# Mutating an antibody Fv against Dishevelled DVL-1

A lone arginine stands on the helix bordering this site on the Dishevelled homolog DVL-1, a Wnt signalling protein. Strands and loops form the rest of the surface, which was paired with an antibody Fv.

Target sequence: GPLGSDHSLNIVTVTLNMERHHFLGISIVGQSNDRGDGGIYIGSIMKGGAVAADGRIEPGDMLLQVNDVNFENMSNDDAVRVLREIVSQTGPISLTVAKATD

Starting Fv: VH: QVQLQESGPGLVKPSETLSLTCTVSGYSIEERDLLGWIRQPPGKGLEWIGSIYVFSRENYNPSLKTRVTISVDTSKNQFSLKLSSVTAADTAVYYCARADTIRDGDISYEKLSFDIWGQGTMVTVSS VL: QSALTQPPSASGSPGQSVTISCTGTSSDVGRYFSVSWYQQHPGKAPKLMIYEDSKRPSGVPDRFSGSKSGNTASLTVSGLQAEDEADYYCSSFDRLLRAVFGGGTKLTVL

Co-folded model of the target and the binder:
Amino acid sequence: GPLGSDHSLNIVTVTLNMERHHFLGISIVGQSNDRGDGGIYIGSIMKGGAVAADGRIEPGDMLLQVNDVNFENMSNDDAVRVLREIVSQTGPISLTVAKATD
Amino acid sequence: QVQLQESGPGLVKPSETLSLTCTVSGYSIEERDLLGWIRQPPGKGLEWIGSIYVFSRENYNPSLKTRVTISVDTSKNQFSLKLSSVTAADTAVYYCARADTIRDGDISYEKLSFDIWGQGTMVTVSS
Amino acid sequence: QSALTQPPSASGSPGQSVTISCTGTSSDVGRYFSVSWYQQHPGKAPKLMIYEDSKRPSGVPDRFSGSKSGNTASLTVSGLQAEDEADYYCSSFDRLLRAVFGGGTKLTVL
């Protein structure tokens, strides 16, 4: 199956301290499928944001979970909405991603 | 109305560097814009050269990666392509293009499509 | 060698429908991310006709439709008109967000 569905290949959890950087600095892209729930991926990473400063997350990584919210079976629209809500709150943000493979 | 226009020399000698500029009008180049260069040899298909997320990272076609640089100059509202060590195989029409994004606060959503294209400029590599 | 495969040509008579396929040849290109379609008339820049698999930009007539199932995307042109004669390219991105164009399909209106 797809490497993302193989779930064990390269899963990374990054906890970002938002005190030094006030925003994540990412764009996202939705995976296409007939149901609109194929998952979301990291698109671009902006300089000056918390994700760029940490350095471990890269474009193409699949976003599996943010804090205590799992995105794997959520519609892409709902995942975007929930992500926006989470990033508007204060406190550290934990991102769990499946790393893209070449 | 957003417009992209390629400019640069139409003739480049072998082994030299092809250098093109895309001038953007109708909006100011912003962080998270995805800007790309695509080429088309005469009578052939479209080939993606590379893209740049403004103030982020470049992505390049692996077959061209060692010879290509894409950069942005926001003060001139321009982005550029440099392709070094050119040969006749680099003769093509070169297009600049912008990919569409939806910006929503700190998060943006990318549509992964080039919705605005320049009209293209022919570059011939010949001695 | 493109990771997106299109037939090199397609044809139809005015008023009929033509479907052009675009199939990913790898496990990621054309499967995970959405497919877009571009129309190109001779001497002109490509024009985006379909994005996000099935959506049309403003100004693109609804006789152009797109779909995707698995790693195969389709562009259907219904009510075929002479002006639809052009080259059509599909495009998508790999898992590293590098863009890929299909080889193109020359559509002839008979």

All structures and mutational effects described here were inferred by computation rather than measured. Numbering runs sequentially along each chain, not by an antibody scheme, and Fv residues are marked heavy or light.

## Heavy Y53S, heavy D106F and light D53N

Heavy Y53 lay against target S44, heavy D106 touched target F23, and light D53 hydrogen-bonded to target S32. With all three mutated, the Fv was predicted to grip more loosely than the starting design. Heavy F106 added target M46, but heavy S53 lost steady contact and light N53 lost the hydrogen bond, losses that may have outweighed the gain.

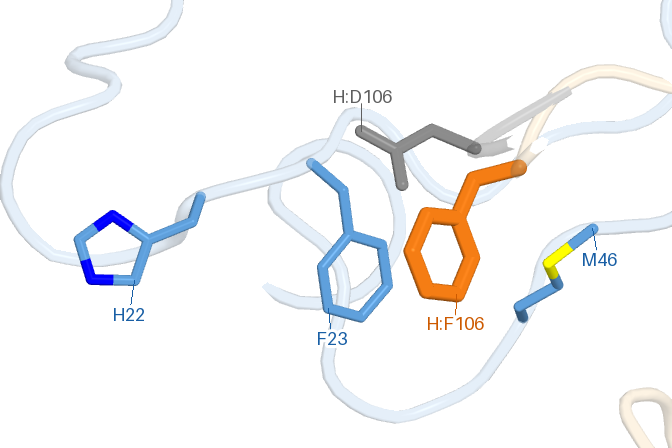
Heavy D106F near target F23 and M46, with the old side chain gray, the new one orange and the target blue. These views use one predicted model apiece and draw its polar contacts as dashes; some don't hold up in repeat predictions, and the text doesn't count them.

## Heavy R32G

In CDR-H1, heavy R32 rested on target M46. The glycine variant was computed to bind about as tightly as the starting design, which was kept. Glycine only grazed target S44, suggesting that the arginine had contributed little.

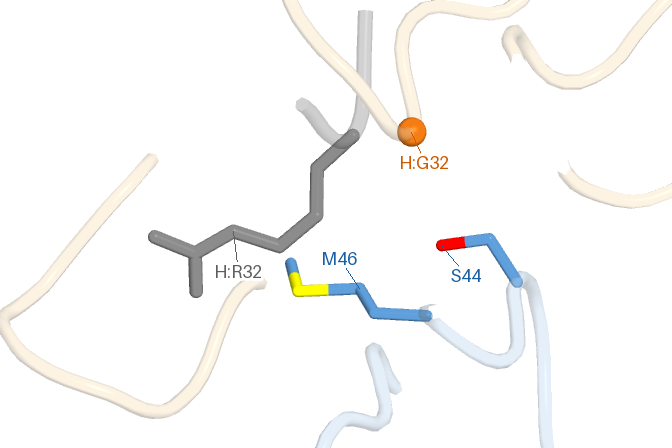
Heavy R32G beside target S44 and M46.

## Heavy D106N, heavy I107N and light R98K

In CDR-H3, heavy D106 met target F23 and heavy I107 met target I26 and L83; light R98 had no steady partner. Predicted affinity fell sharply. No reliable pose emerged, so contacts could not explain the result, although a polar amide would plausibly suit the isoleucine's hydrophobic surroundings poorly.

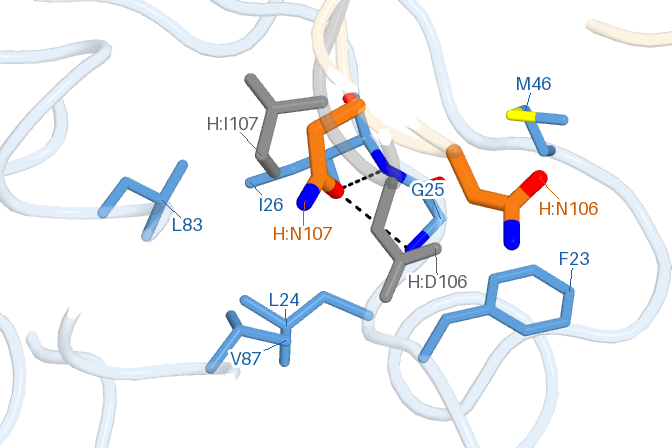
Heavy I107N and D106N near target F23, I26 and L83.

## Heavy D104F

Heavy D104 formed a salt bridge with target R84, the helical arginine. On mutation, modelled engagement intensified greatly, and this variant became the best design so far. The phenylalanine lay against target V80 and R84, while heavy S108 gained a backbone hydrogen bond to target I26. Covering valine and the arginine's aliphatic stem was probably worth more than an exposed charge pair.

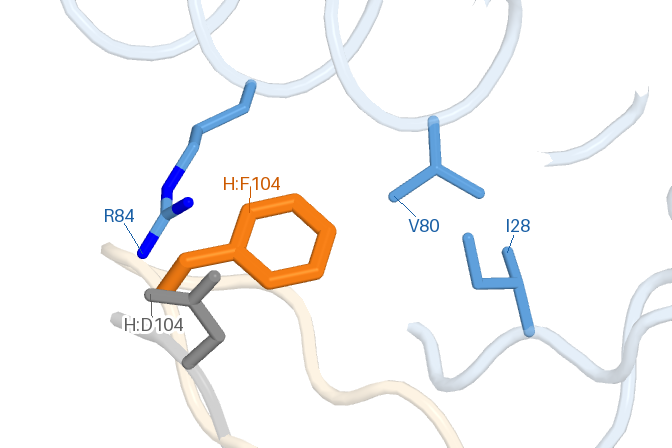
Heavy D104F with target V80 and R84.

## Heavy E110N, light F33L and light L97V

Heavy E110 contacted target S27, I28 and V29, light F33 target V29 and Y41, and light L97 target G43. The variant was expected to bind as avidly as the best design so far and was not adopted. Heavy N110 retained the backbone bond to target I28 and both light residues kept their partners, which may explain the tolerance.

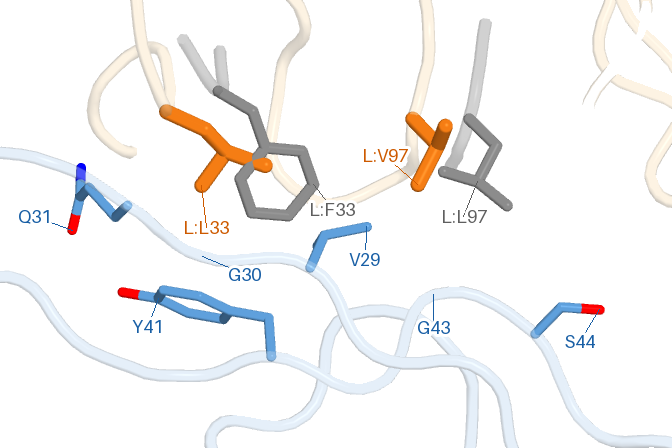
Light F33L and L97V near target V29, Y41 and G43.

## Heavy L112W and light R95T

Heavy L112 sat against target V29, whereas light R95 only brushed target G60. Judged against the best design so far, the pair conferred greatly diminished predicted binding. Tryptophan scarcely reached target V29, heavy E110 lost it too, and threonine had no steady contact. The bulky ring may have disturbed this patch, though neither mutation was tested alone.

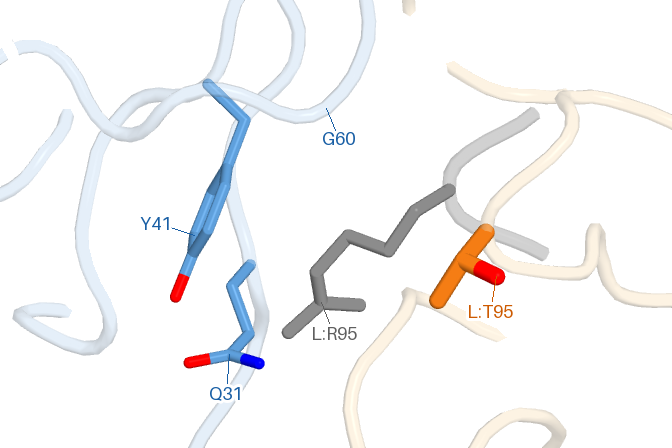
Light R95T near target Q31, Y41 and G60.

## Heavy I107Y and light F33Y

Heavy I107 nestled among target L24, I26, I28, L83 and V87, and light F33 against target V29 and Y41. With both tyrosines, the computed grip loosened. Light Y33 kept its partners, while heavy Y107 left target L24 and hydrogen-bonded to the helix backbone. The pocket may prefer a smaller aliphatic group, but the light mutation could share responsibility.

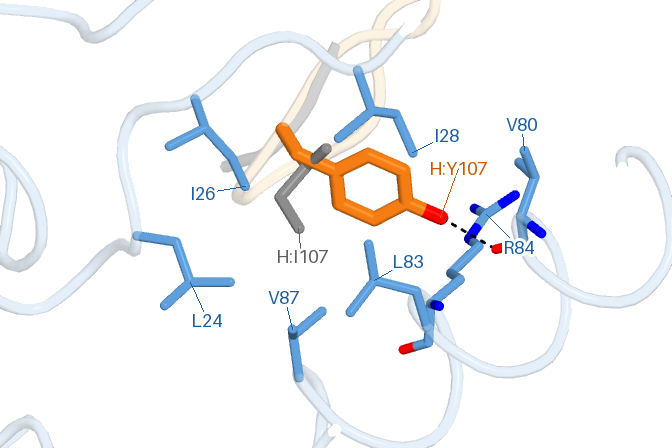
Heavy I107Y among target L24, I26, L83 and V87.

## Heavy R32L and heavy A99V

Heavy R32 touched target M46, and heavy A99 had no steady target contact. This variant was predicted to bind more tightly and became the best design so far. Leucine spread across target G25, I26 and M46, a largely nonpolar surface. Valine remained out of contact but might have supported CDR-H3, so the credit could not be divided.

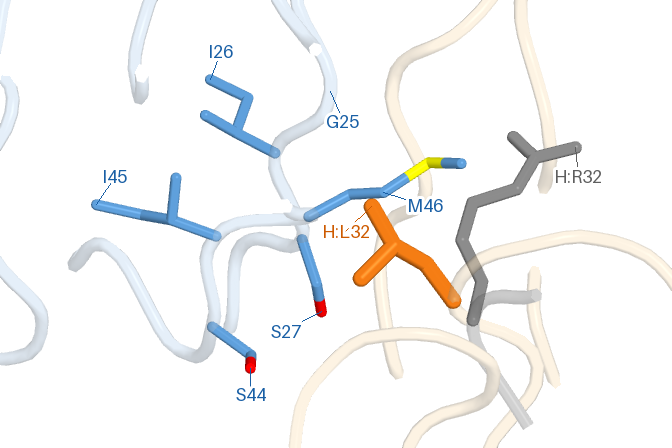
Heavy R32L against target G25, I26 and M46.

## Heavy D106N, heavy I107V and heavy S108A

Heavy D106 contacted target F23 and L24, heavy I107 occupied the hydrophobic pocket, and heavy S108 paired with the backbone of target I26 and I28. Predicted affinity increased, and all three mutations were carried forward. Heavy N106 made backbone bonds to target G25 and I26, valine kept target L24 and I26, and alanine added target S27. Together they seemed to extend strand pairing. The presence of heavy D106N here also cast suspicion on heavy I107N for the earlier loss.

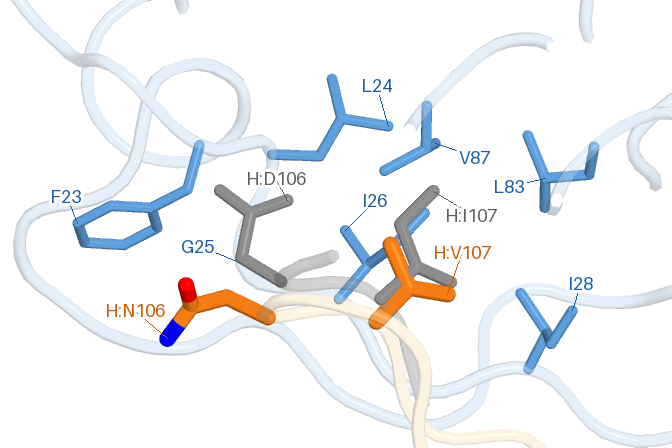
Heavy D106N and I107V along target F23, L24, G25 and I26.

## Light F33V

In CDR-L1, light F33 now covered target L3, V29, G30 and Q31. With valine, modelled engagement faded. The new residue merely skimmed target S32 and was probably too short to span the patch.

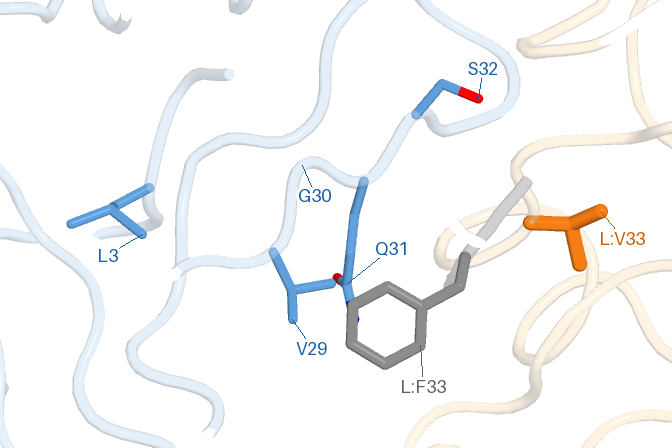
Light F33V near target L3, V29, Q31 and S32.

## Light F33N

The same ring, lying over target L3 and V29 through Q31, was changed to asparagine. This variant was expected to bind less avidly than the best design so far. Asparagine hydrogen-bonded to the backbone of target G30 and S32 but abandoned target L3 and V29. Polar bonds apparently could not replace nonpolar coverage.

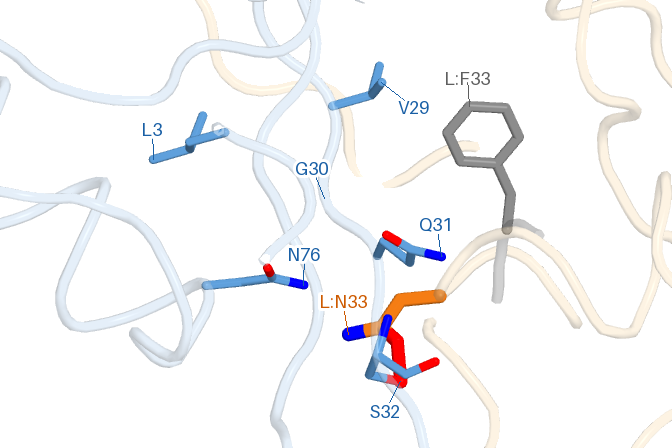
Light F33N near target V29, G30, Q31 and S32.

## Heavy Y53R and heavy Y109F

Heavy Y53 lay on target S27 and S44, and heavy Y109 on target I28, V29 and V80. The pair conferred diminished predicted binding. Phenylalanine retained its partners and arginine bonded to target S44, but heavy S56 and R57 each lost a hydrogen bond and light K55 lost its salt bridge to target D77. Either mutation could have unsettled these neighbours.

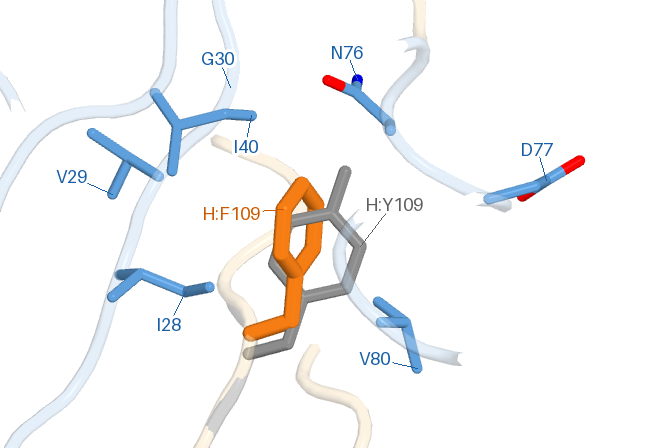
Heavy Y109F among target I28, V29, N76 and V80.

## Heavy Y109L and light Y32D

Heavy Y109 bridged target I28, V29 and V80; light Y32 touched target L3, Q31 and Y41 and bonded to the backbone of target S32. Once both were mutated, the predicted grip was looser. Leucine lost target V29 and aspartate kept only a bond to target Q31, so removing either ring might have been responsible.

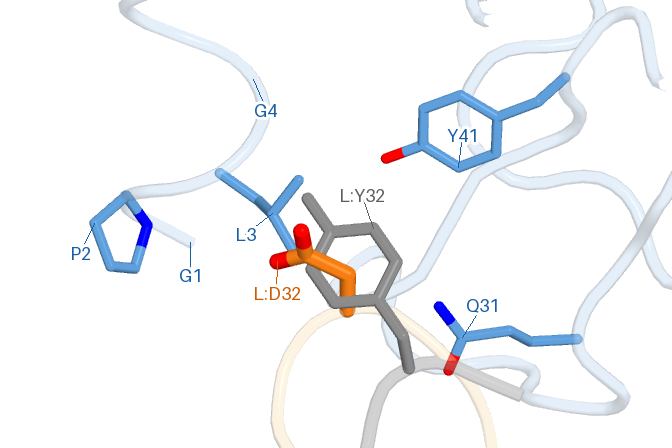
Light Y32D near target L3, Q31 and Y41.

## Heavy S56G and heavy E110N

Heavy S56 hydrogen-bonded to target S44 and I45, while heavy E110 contacted target I28 and V29. The variant was computed to bind about as tightly as the best design so far, which was retained. Glycine gave up both bonds; asparagine kept the backbone link to target I28 and added one to target S27, possibly compensating.

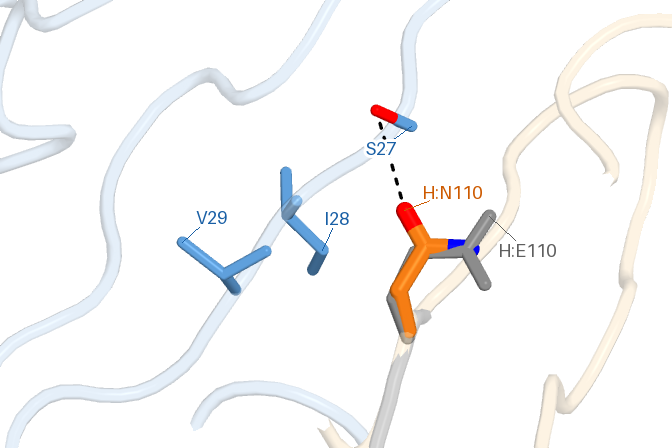
Heavy E110N beside target S27, I28 and V29.

## Light Y32D

Light Y32, whose ring met target L3, Q31 and Y41, was next mutated alone. Predicted affinity was maintained, and the variant was not adopted. Aspartate touched target P2 and preserved the backbone bond to target S32. This ring therefore seemed dispensable, implicating heavy Y109L in the earlier double variant.

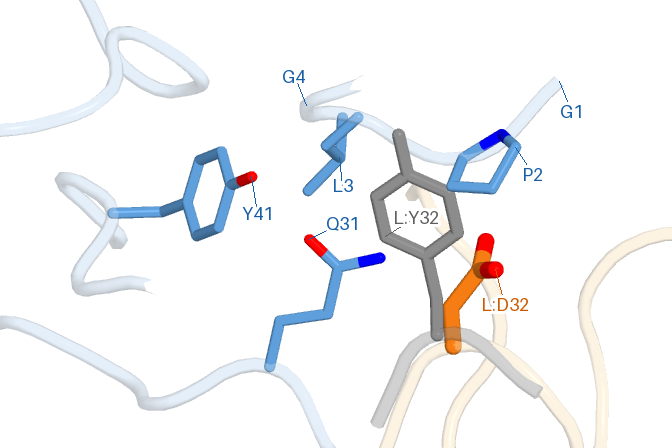
Light Y32D near target P2, L3, Q31 and Y41.

## Heavy S56R, heavy R103G and heavy F104H

Heavy S56 bonded to target S44 and I45, heavy R103 grazed target R84, and heavy F104 covered target V80, L83 and R84. Modelled engagement faded steeply. Histidine bonded to target R84 but lost target L83, arginine shifted to target M46 and K47, and glycine had no steady contact. A more polar ring, a more flexible loop or the bulky arginine could each have contributed.

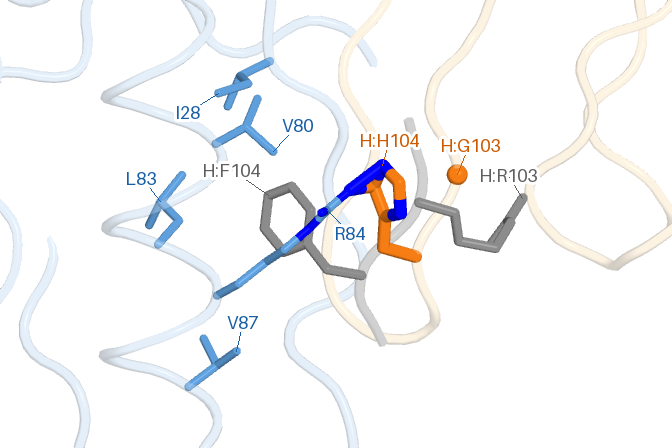
Heavy F104H and R103G near target V80, L83 and R84.

## Heavy L32I and light Y32F

Heavy L32 lay across target G25, I26 and M46, and light Y32 against target L3, Q31 and Y41. The variant was expected to bind as avidly as the best design so far and was set aside. Phenylalanine preserved the tyrosine's contacts, but isoleucine held none steadily, raising doubt about how much the leucine's contacts mattered.

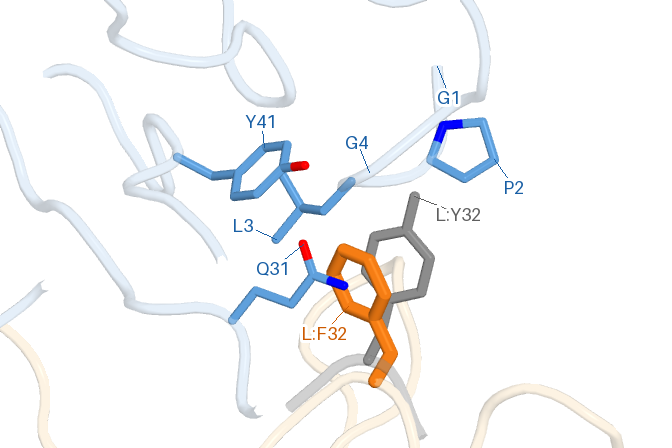
Light Y32F near target L3, G4, Q31 and Y41.

## The resulting design

The best design overall carried heavy R32L, A99V, D104F, D106N, I107V and S108A, with the light chain unchanged. Its interface was modelled confidently, and it was predicted to bind far better than the starting Fv.

Final Fv: VH: QVQLQESGPGLVKPSETLSLTCTVSGYSIEELDLLGWIRQPPGKGLEWIGSIYVFSRENYNPSLKTRVTISVDTSKNQFSLKLSSVTAADTAVYYCARVDTIRFGNVAYEKLSFDIWGQGTMVTVSS VL: QSALTQPPSASGSPGQSVTISCTGTSSDVGRYFSVSWYQQHPGKAPKLMIYEDSKRPSGVPDRFSGSKSGNTASLTVSGLQAEDEADYYCSSFDRLLRAVFGGGTKLTVL

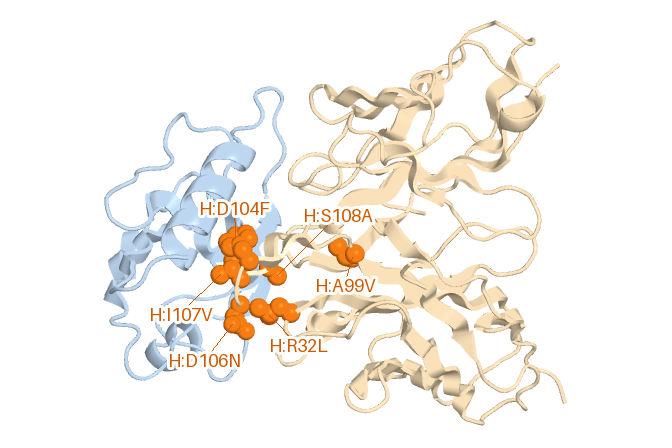
The final complex, with the target pale blue, the binder pale orange and the mutated side chains as orange spheres.

## What the target asks of a binder

The predictions favor a CDR-H3 whose backbone, at heavy 106, 108 and 110, pairs with target G25, I26 and I28, flanked by nonpolar side chains. The clearest preference was for phenylalanine over aspartate at heavy 104, against target V80, L83 and R84. They also favor a compact aliphatic residue at heavy 107 and an aromatic ring at heavy 109. Light 33 suited a sizeable hydrophobic residue over target V29: phenylalanine, or perhaps leucine. Heavy 32, heavy 110 and light 32 were more permissive.

The predictions disfavor valine or asparagine at light 33. Less certainly, because these mutations came in combinations, they argue against asparagine or tyrosine at heavy 107, histidine at heavy 104, tryptophan at heavy 112 and replacing heavy Y53. New hydrogen bonds repeatedly failed to compensate when nonpolar contact was lost.